# Mutating a nanobody against ribosomal protein uL10

The target was large ribosomal subunit protein uL10 from Mycoplasmatota, possibly a single domain of it: MSALRDKKTLVVDEITKNLKESKCLIVANYKTLNVVSLQKIRQALAEKGVFLKVYKNRLVKHATKALGFEAINKTLLEQNIYAFAKEDDLSAIKALVAFQKDFPALKIVSGIYENKVVDANSLIEISKLPSYEEALMMLGGSLLNPLKNLAVGLNMLIEEGKIKSE

The starting design was a 122-residue nanobody: EVQLVESGGGVVQPGGSLRLSCAASGFTSGILASYWYRQAAGIERELIASIIGGDSRYYVDSVKGRFTISRDNSENTMYLQMNSLRAEDTGLYYCAADIFSEDDDDDWYEYWGQGTLVTVSS

Predicted complex (target, then binder):
């Protein structure tokens, strides 16, 4: 067994562990992205608990196959970078969608979300979901708006009754 | 030539156990990954267990805790220990392996066995 085969086995083990330990995977093409931009993105994502690494697609395909995510393999074309969200899946997805806007050379390809293979369009739609904190604020506003509408309606009825009484 | 030959299938009562074996031969290179698939009648083949790289193992939820995949590198033999068998485990069980090319350190090929039948019935 050659040293090259041993190194590939270790890389496959690393990818497999990252996939098992992560809340989601996001795959993005970086073919035309410069090194300075890539390091900036990697550093920003690391602060959000996202591990970003370049792997040969062929090695990733072995890990995804072995973990039951083979459906993603058809999307793993050209030069890809792999984002492993260790802590928060939604935050990672939102961050990468935002980076795609700031760095057009970074193009989201596919991912694994809630143990399902998802395409780029699905990831963009998922990024639009509110965070837990945003959902709580939206719920609070939704409750207050009907109460405000009810209060306005009751005031209109009272004022109408005062005018007509008599 | 590379061959994978499964054995150990048979008829067993619910709650019983079987140990499937998959003997791999015809190569000197090495195995990168080993897989067990199951195919029930009328259903597409599904991956149920794998061992990849050094010792990373995967099990589909329906068999987790009941099945154990293992490998004996000295004999190039892969095993699937199946405990607490249920009627829904009935099916044709295939082994598969990704085996490094003899000629190219950068390449490997996927090989399949013929399958071994497991029937779980009361």
């Amino acid at each position: 067994m050659s040293a090259l085969r041993d190194k590939k086995t270790l890389v496959v083990d690393e990818i497999t562990k990252n996939l098992k330990e992560s809340k989601c995977l996001i795959v993005a093409n970086y073919k035309t992205l410069n090194v300075v931009s890539l390091q900036k993105i990697r550093q920003a994502l690391a602060e959000k608990g996202v591990f970003l690494k370049v792997y040969k697609n062929r090695l990733v395909k072995h890990a995804t196959k072995a973990l039951g995510f083979e459906a993603i393999n058809k999307t793993l074309l050209e030069q890809n970078i792999y984002a492993f969200a260790k802590e928060d899946d939604l935050s990672a997805i939102k961050a990468l969608v935002a980076f795609q806007k700031d760095f057009p050379a970074l193009k989201i390809v596919s991912g694994i979300y809630e143990n399902k293979v998802v395409d780029a369009n699905s990831l963009i739609e998922i990024s639009k979901l509110p965070s837990y904190e945003e959902a709580l604020m939206m719920l609070g506003g939704s409750l207050l708006n009907p109460l405000k509408n009810l209060a306005v309606g009751l005031n209109m009825l009272i004022e109408e009754g005062k005018i007509k009484s008599e | 030539e590379v061959q994978l030959v499964e054995s150990g299938g048979g008829v067993v009562q619910p709650g019983g156990s079987l140990r499937l074996s998959c003997a791999a031969s015809g190569f000197t290179s090495g195995i990168l990954a080993s897989y067990w698939y199951r195919q029930a009648a009328g259903i597409e083949r599904e991956l149920i267990a794998s061992i990849i790289g050094g010792d990373s193992r995967y099990y589909v939820d329906s068999v987790k805790g009941r099945f154990t995949i293992s490998r004996d590198n000295s004999e190039n033999t892969m095993y699937l220990q199946m405990n607490s068998l249920r009627a829904e485990d009935t099916g044709l069980y295939y082994c598969a392996a990704d085996i490094f090319s003899e000629d190219d350190d950068d390449d490997w090929y996927e090989y399949w066995g013929q399958g071994t039948l497991v029937t779980v019935s009361s």

All structures and mutation effects were computed predictions, not measurements. Numbering runs sequentially along each chain, without an antibody scheme.

The nanobody lay against target helices. Its Y35 (CDR1), L47 (framework), and S50, I52 and Y58 (CDR2) surrounded target A66, while its acidic CDR3 formed salt bridges with target R5, K8, R58 and K65. Each mutant was built on and compared with the baseline, the best design so far.

## 1. S50M

S50M was predicted to be unfavorable for binding. The CDR2 serine had rested against target A66 and hydrogen-bonded to its backbone. Methionine is longer and lacks the hydroxyl, so it may have fitted poorly, though the mutant gave no reliable pose to check.

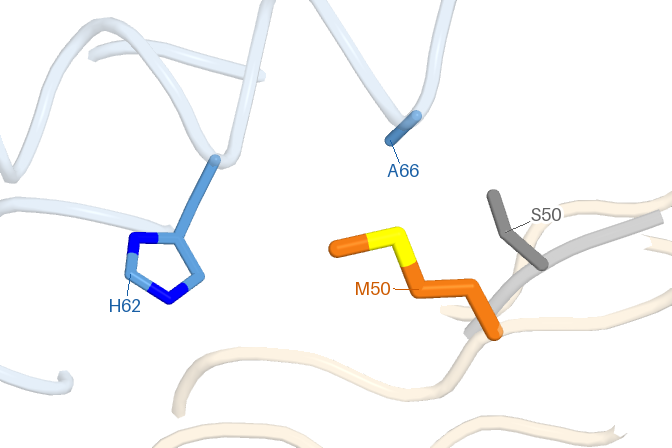
S50M beside target H62 and A66, with the old side chain gray, the new one orange and target residues blue. Here and below, any dashes link polar atoms that lie close in one sampled model; the text counts only contacts that most of the models share.

## 2. S50E/G53T/F100I

The bottom line on S50E/G53T/F100I was poorer predicted binding. The mutant put a charge where S50 had met target A66, enlarged a CDR2 glycine that grazed target T9 and D13, and removed a CDR3 ring from target M1 and R5. Its placement was uncertain, and the effects could not be separated.

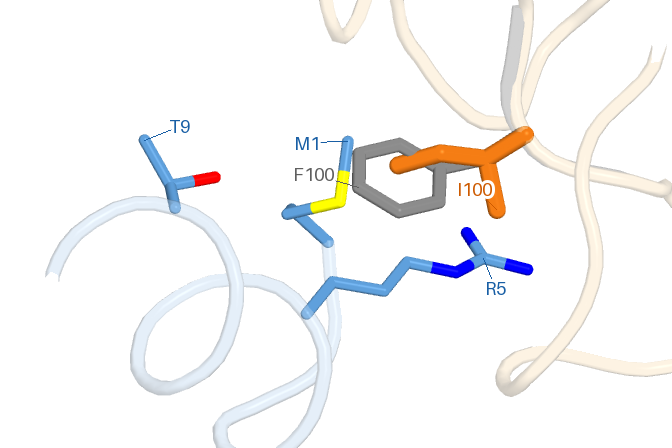
F100I overlaid on the earlier design's pose, with target M1, R5 and T9.

## 3. D98E

Introducing D98E lowered the predicted affinity. In CDR3, D98 had packed against and hydrogen-bonded to target H62 while forming a salt bridge with target K65. No dependable pose emerged, but glutamate keeps the charge and adds a methylene, which suggested that reach mattered here.

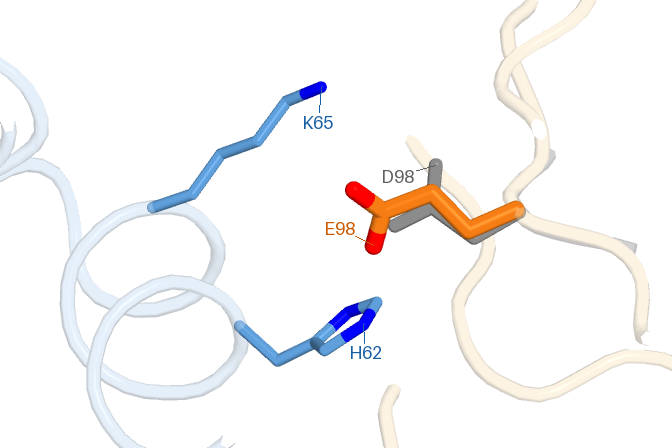
D98E with target H62 and K65.

## 4. Y58F/S101T/E110R

The Y58F/S101T/E110R mutant, set against the baseline, was a weaker predicted binder. Binder Y58 had contacted target A66 and L67. In CDR3, the S101 backbone had hydrogen-bonded to target R5, and E110 had paired with target K65. Arginine might repel that lysine, but the new contacts were unresolved and any of the mutations could have contributed.

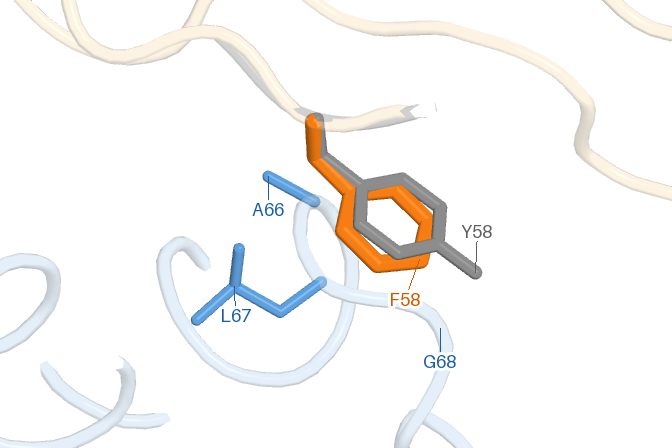
Y58F overlaid on the earlier design's pose, with target A66, L67 and G68.

## 5. G53Q/S101Y/D107Y

Adding G53Q/S101Y/D107Y was predicted to weaken binding. All three positions grew, and CDR3 lost the D107 carboxylate that had paired with target R58. Crowding and lost attraction were both plausible, with no trustworthy pose to distinguish them.

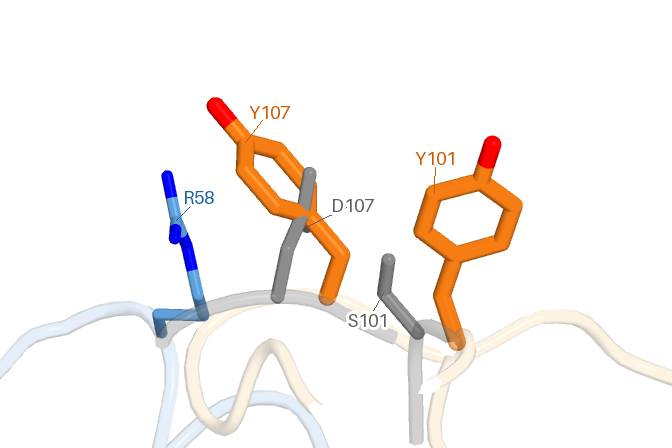
D107Y and S101Y with target R58.

## 6. G53Y

Carrying G53Y, the modelled complex appeared less stable than the baseline. The glycine had only brushed target T9 and D13. Tyrosine could not be placed with confidence; CDR2 may have needed glycine's small size or backbone freedom.

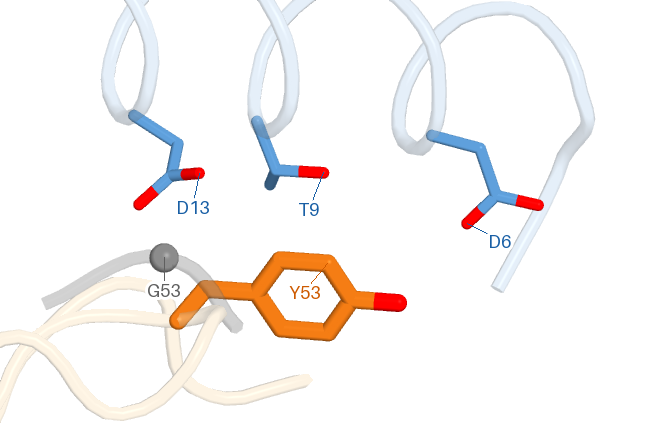
G53Y with target D6, T9 and D13.

## 7. Y35E

The computed effect of Y35E on binding was unfavorable. This CDR1 tyrosine had lain against target K65 and A66. Glutamate could in principle pair with the lysine, but no credible pose supported that, and losing the ring's packing surface probably cost more.

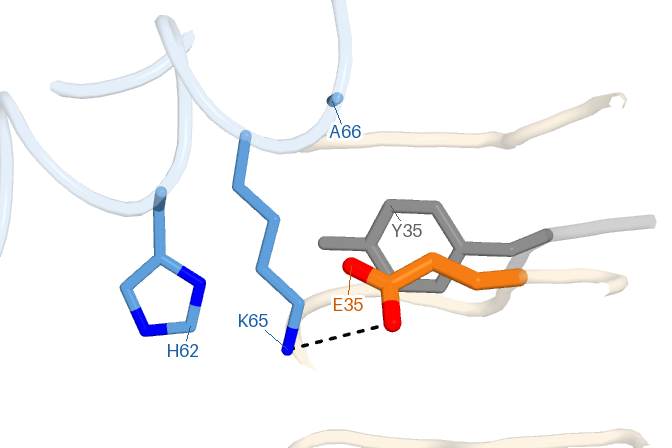
Y35E with target H62, K65 and A66.

## 8. Y35V

For Y35V, the verdict was poorer predicted binding. Valine is nonpolar but probably too short to cover target K65 and A66 as tyrosine had. Although the geometry remained uncertain, both substitutions pointed to a need for the broad ring.

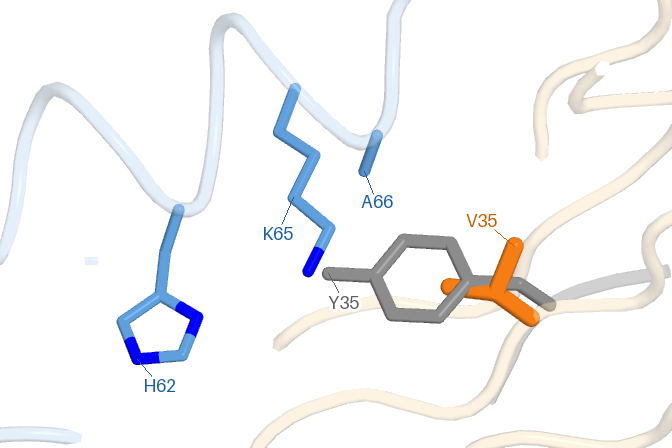
Y35V with target H62, K65 and A66.

## 9. S50V

Introducing S50V reduced the computed affinity. Valine is nearer serine's size than methionine is, but its side chain likewise cannot donate a hydrogen bond to the backbone of target A66. That shared loss was a plausible cause, unconfirmed by any firm pose.

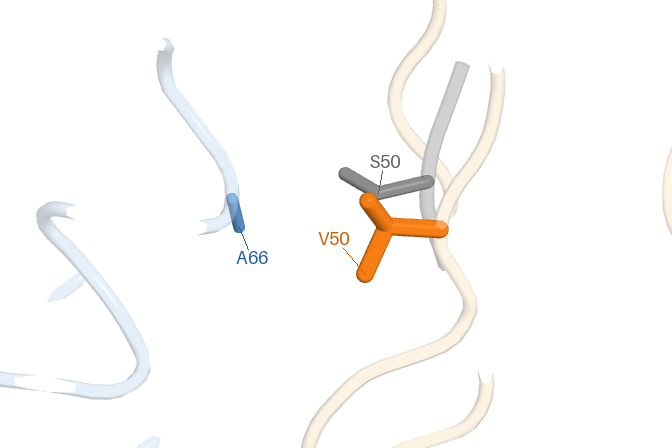
S50V with target A66.

## 10. I52H

Compared with the baseline, I52H was modelled as a weaker binder. The CDR2 isoleucine had nestled among target V12, H62 and A66. Histidine's contacts were undetermined, but a flat, polar ring may have suited this largely nonpolar patch less well.

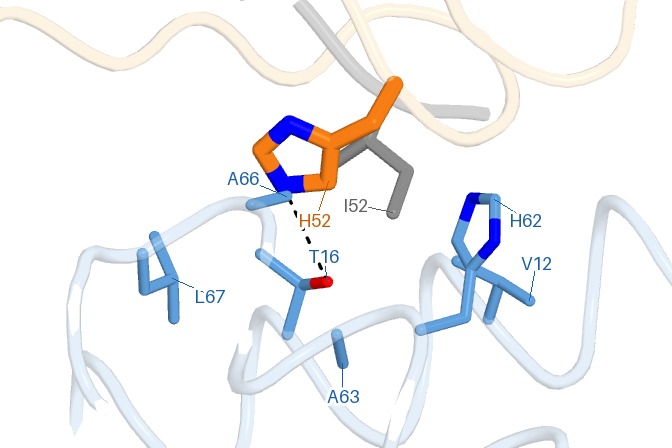
I52H with target V12, T16, H62, A63, A66 and L67.

## 11. Y58M

Adding Y58M loosened predicted binding. The CDR2 ring had covered target A66 and L67. Flexible methionine may have been a poor substitute for that rigid surface, although the mutant's orientation was unclear.

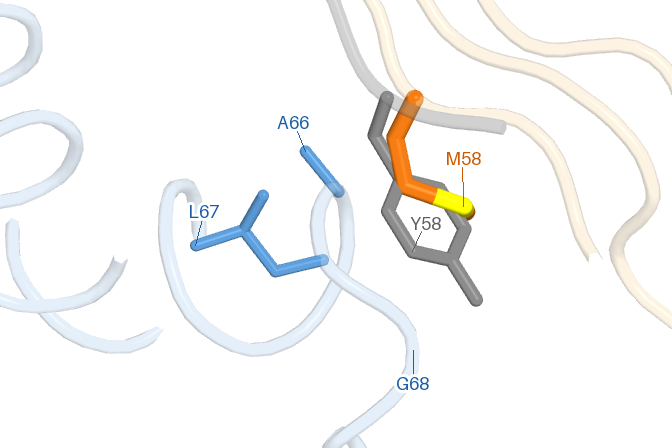
Y58M with target A66, L67 and G68.

## 12. S50M/Y58N/D104E

With S50M/Y58N/D104E, the computed complex looked less stable than the baseline. Binder S50 and Y58 had both contacted target A66, whereas D104 in CDR3 had scarcely reached target R5. No convincing pose resulted. S50M had been unfavorable alone, but its companions' effects remained unknown.

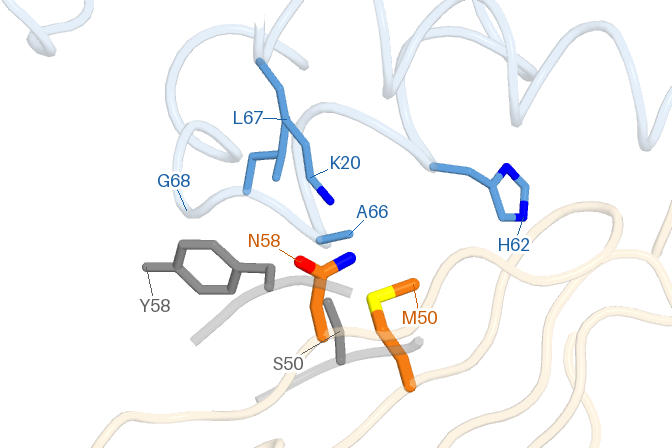
Y58N and S50M with target K20, H62, A66, L67 and G68.

## 13. S56V

S56V had an unfavorable predicted effect on binding. This CDR2 serine had leaned on target T16. Valine adds a branch and removes the hydroxyl, perhaps a poor trade beside a polar threonine, though its contacts could not be established.

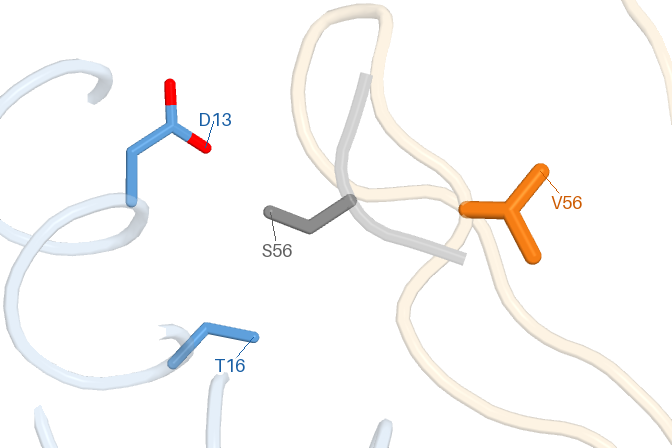
S56V overlaid on the earlier design's pose, with target D13 and T16.

## 14. L32W/F100H/E102Y

L32W/F100H/E102Y came out with poorer predicted binding. L32 in CDR1 had packed against target H62. In CDR3, F100 had met target M1 and R5, and E102 had skimmed that arginine. Added bulk, a more polar ring or lost charge could each have hurt, and the pose was too uncertain to tell.

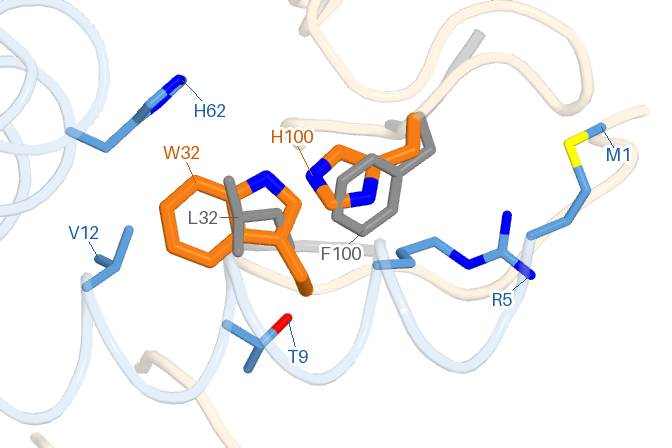
L32W and F100H with target M1, R5, T9, V12 and H62.

## 15. S29M/S50R/F100I

Introducing S29M/S50R/F100I lowered the expected affinity, so the starting design remained the baseline. S29 in CDR1 had made only glancing contact with target M1 and R5, where binder F100 packed. No clear pose emerged. A poor fit for arginine beside target A66 would agree with the other S50 mutants, but that mutation was not isolated.

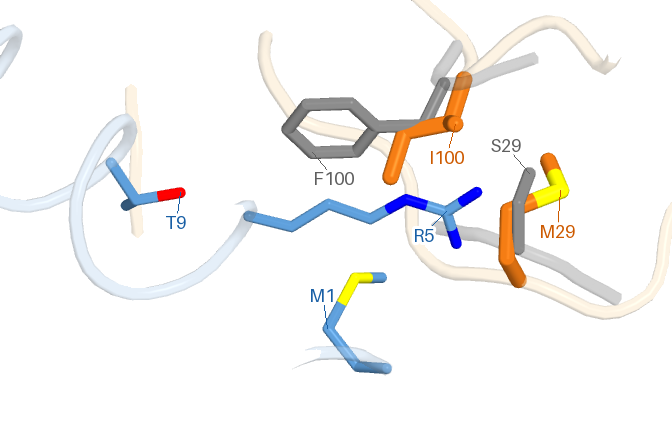
F100I and S29M overlaid on the earlier design's pose, with target M1, R5 and T9.

## 16. S56T/D107E/W108F

The S56T/D107E/W108F mutant was predicted to be a far stronger binder than the baseline, and all three mutations were carried forward.

Binder T56 kept its packing against target T16 and added a hydrogen bond to it. Threonine resembles valine in shape but retains a hydroxyl, which might explain the contrast with S56V. In CDR3, the longer E107 preserved the salt bridge to target R58. Binder F108 still packed against target L59 and H62, but gave up tryptophan's hydrogen bond to H62 and its contact with R58. The smaller ring may have let the loop settle better, though no single mutation could be credited.

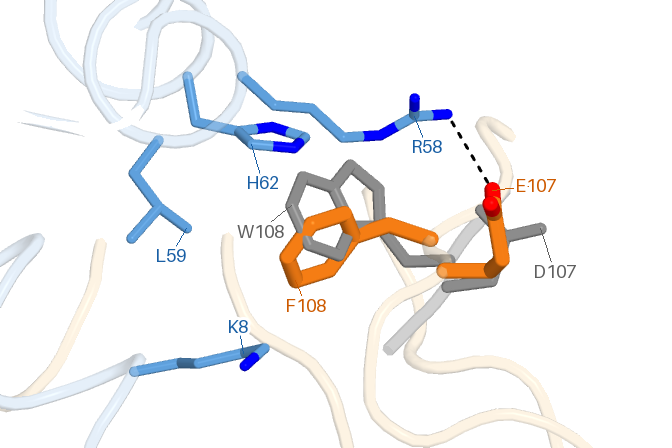
W108F and D107E with target K8, R58, L59 and H62.

## 17. E110P

Adding E110P to the new baseline made predicted binding weaker, and it was dropped. The CDR3 glutamate had formed a salt bridge with target K65, whereas proline made no consistent target contact. Losing that pair was the likely cause, in keeping with the mutant containing E110R, although proline may also have distorted the loop.

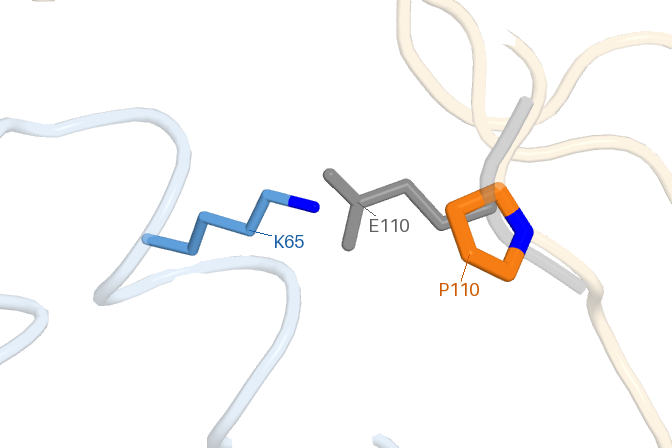
E110P with target K65.

## 18. D106G

Carrying D106G, the modelled complex appeared more stable than the baseline, and the mutation was kept. In CDR3, D106 had packed against target K8 and formed a salt bridge with it. Glycine instead hydrogen-bonded to K8 through its backbone, while binder E107 took up the salt bridge.

Elsewhere, binder L32 gained packing against target T9, and binder F100 against target L4. Binder I52 lost contact with target V12 and H62, and the backbone of binder G54 lost its hydrogen bond to target D13. Glycine's flexibility may have allowed a shift whose gains outweighed these losses.

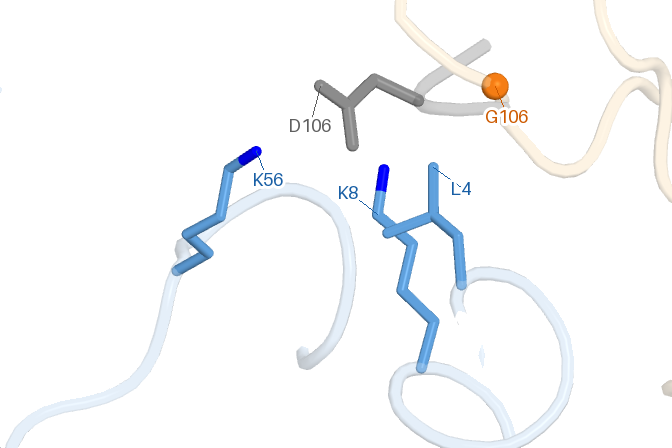
D106G with target L4, K8 and K56.

## The final design

The best design carried S56T/D106G/D107E/W108F: EVQLVESGGGVVQPGGSLRLSCAASGFTSGILASYWYRQAAGIERELIASIIGGDTRYYVDSVKGRFTISRDNSENTMYLQMNSLRAEDTGLYYCAADIFSEDDDGEFYEYWGQGTLVTVSS

It was predicted to bind far better than the start, and its interface was modelled with confidence.

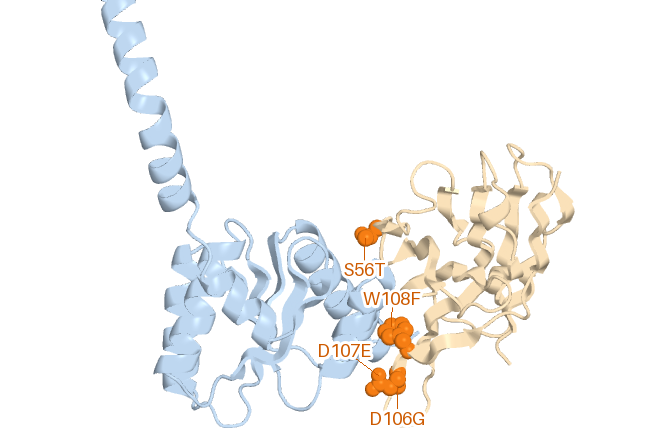
The final complex, with the target pale blue, the binder pale orange and side chains that differ from the start as orange spheres.

## What this target wants from a binder

Around target K65 to G68, the predictions favored aromatic rings at binder positions 35 and 58, nonpolar I52, and a small hydrogen-bond donor, S50, against the backbone of target A66. Binder L32, F100 and F108 supplied further packing across target L4 to V12 and H62. Binder T56 ended up against target T16 and K20, without its earlier hydrogen bond, and its benefit was seen only together with E107 and F108.

The predictions also favored well-placed acids: binder D98 at target H62 and K65, binder E110 at target K65, and binder E107 between target K8 and R58. More negative charge was not always better, since glycine was preferred at binder position 106.

On the binder, they argued against replacing the S50 hydroxyl, removing the rings at 35 or 58, lengthening D98, and placing histidine at 52, tyrosine at 53, valine at 56 or proline at 110.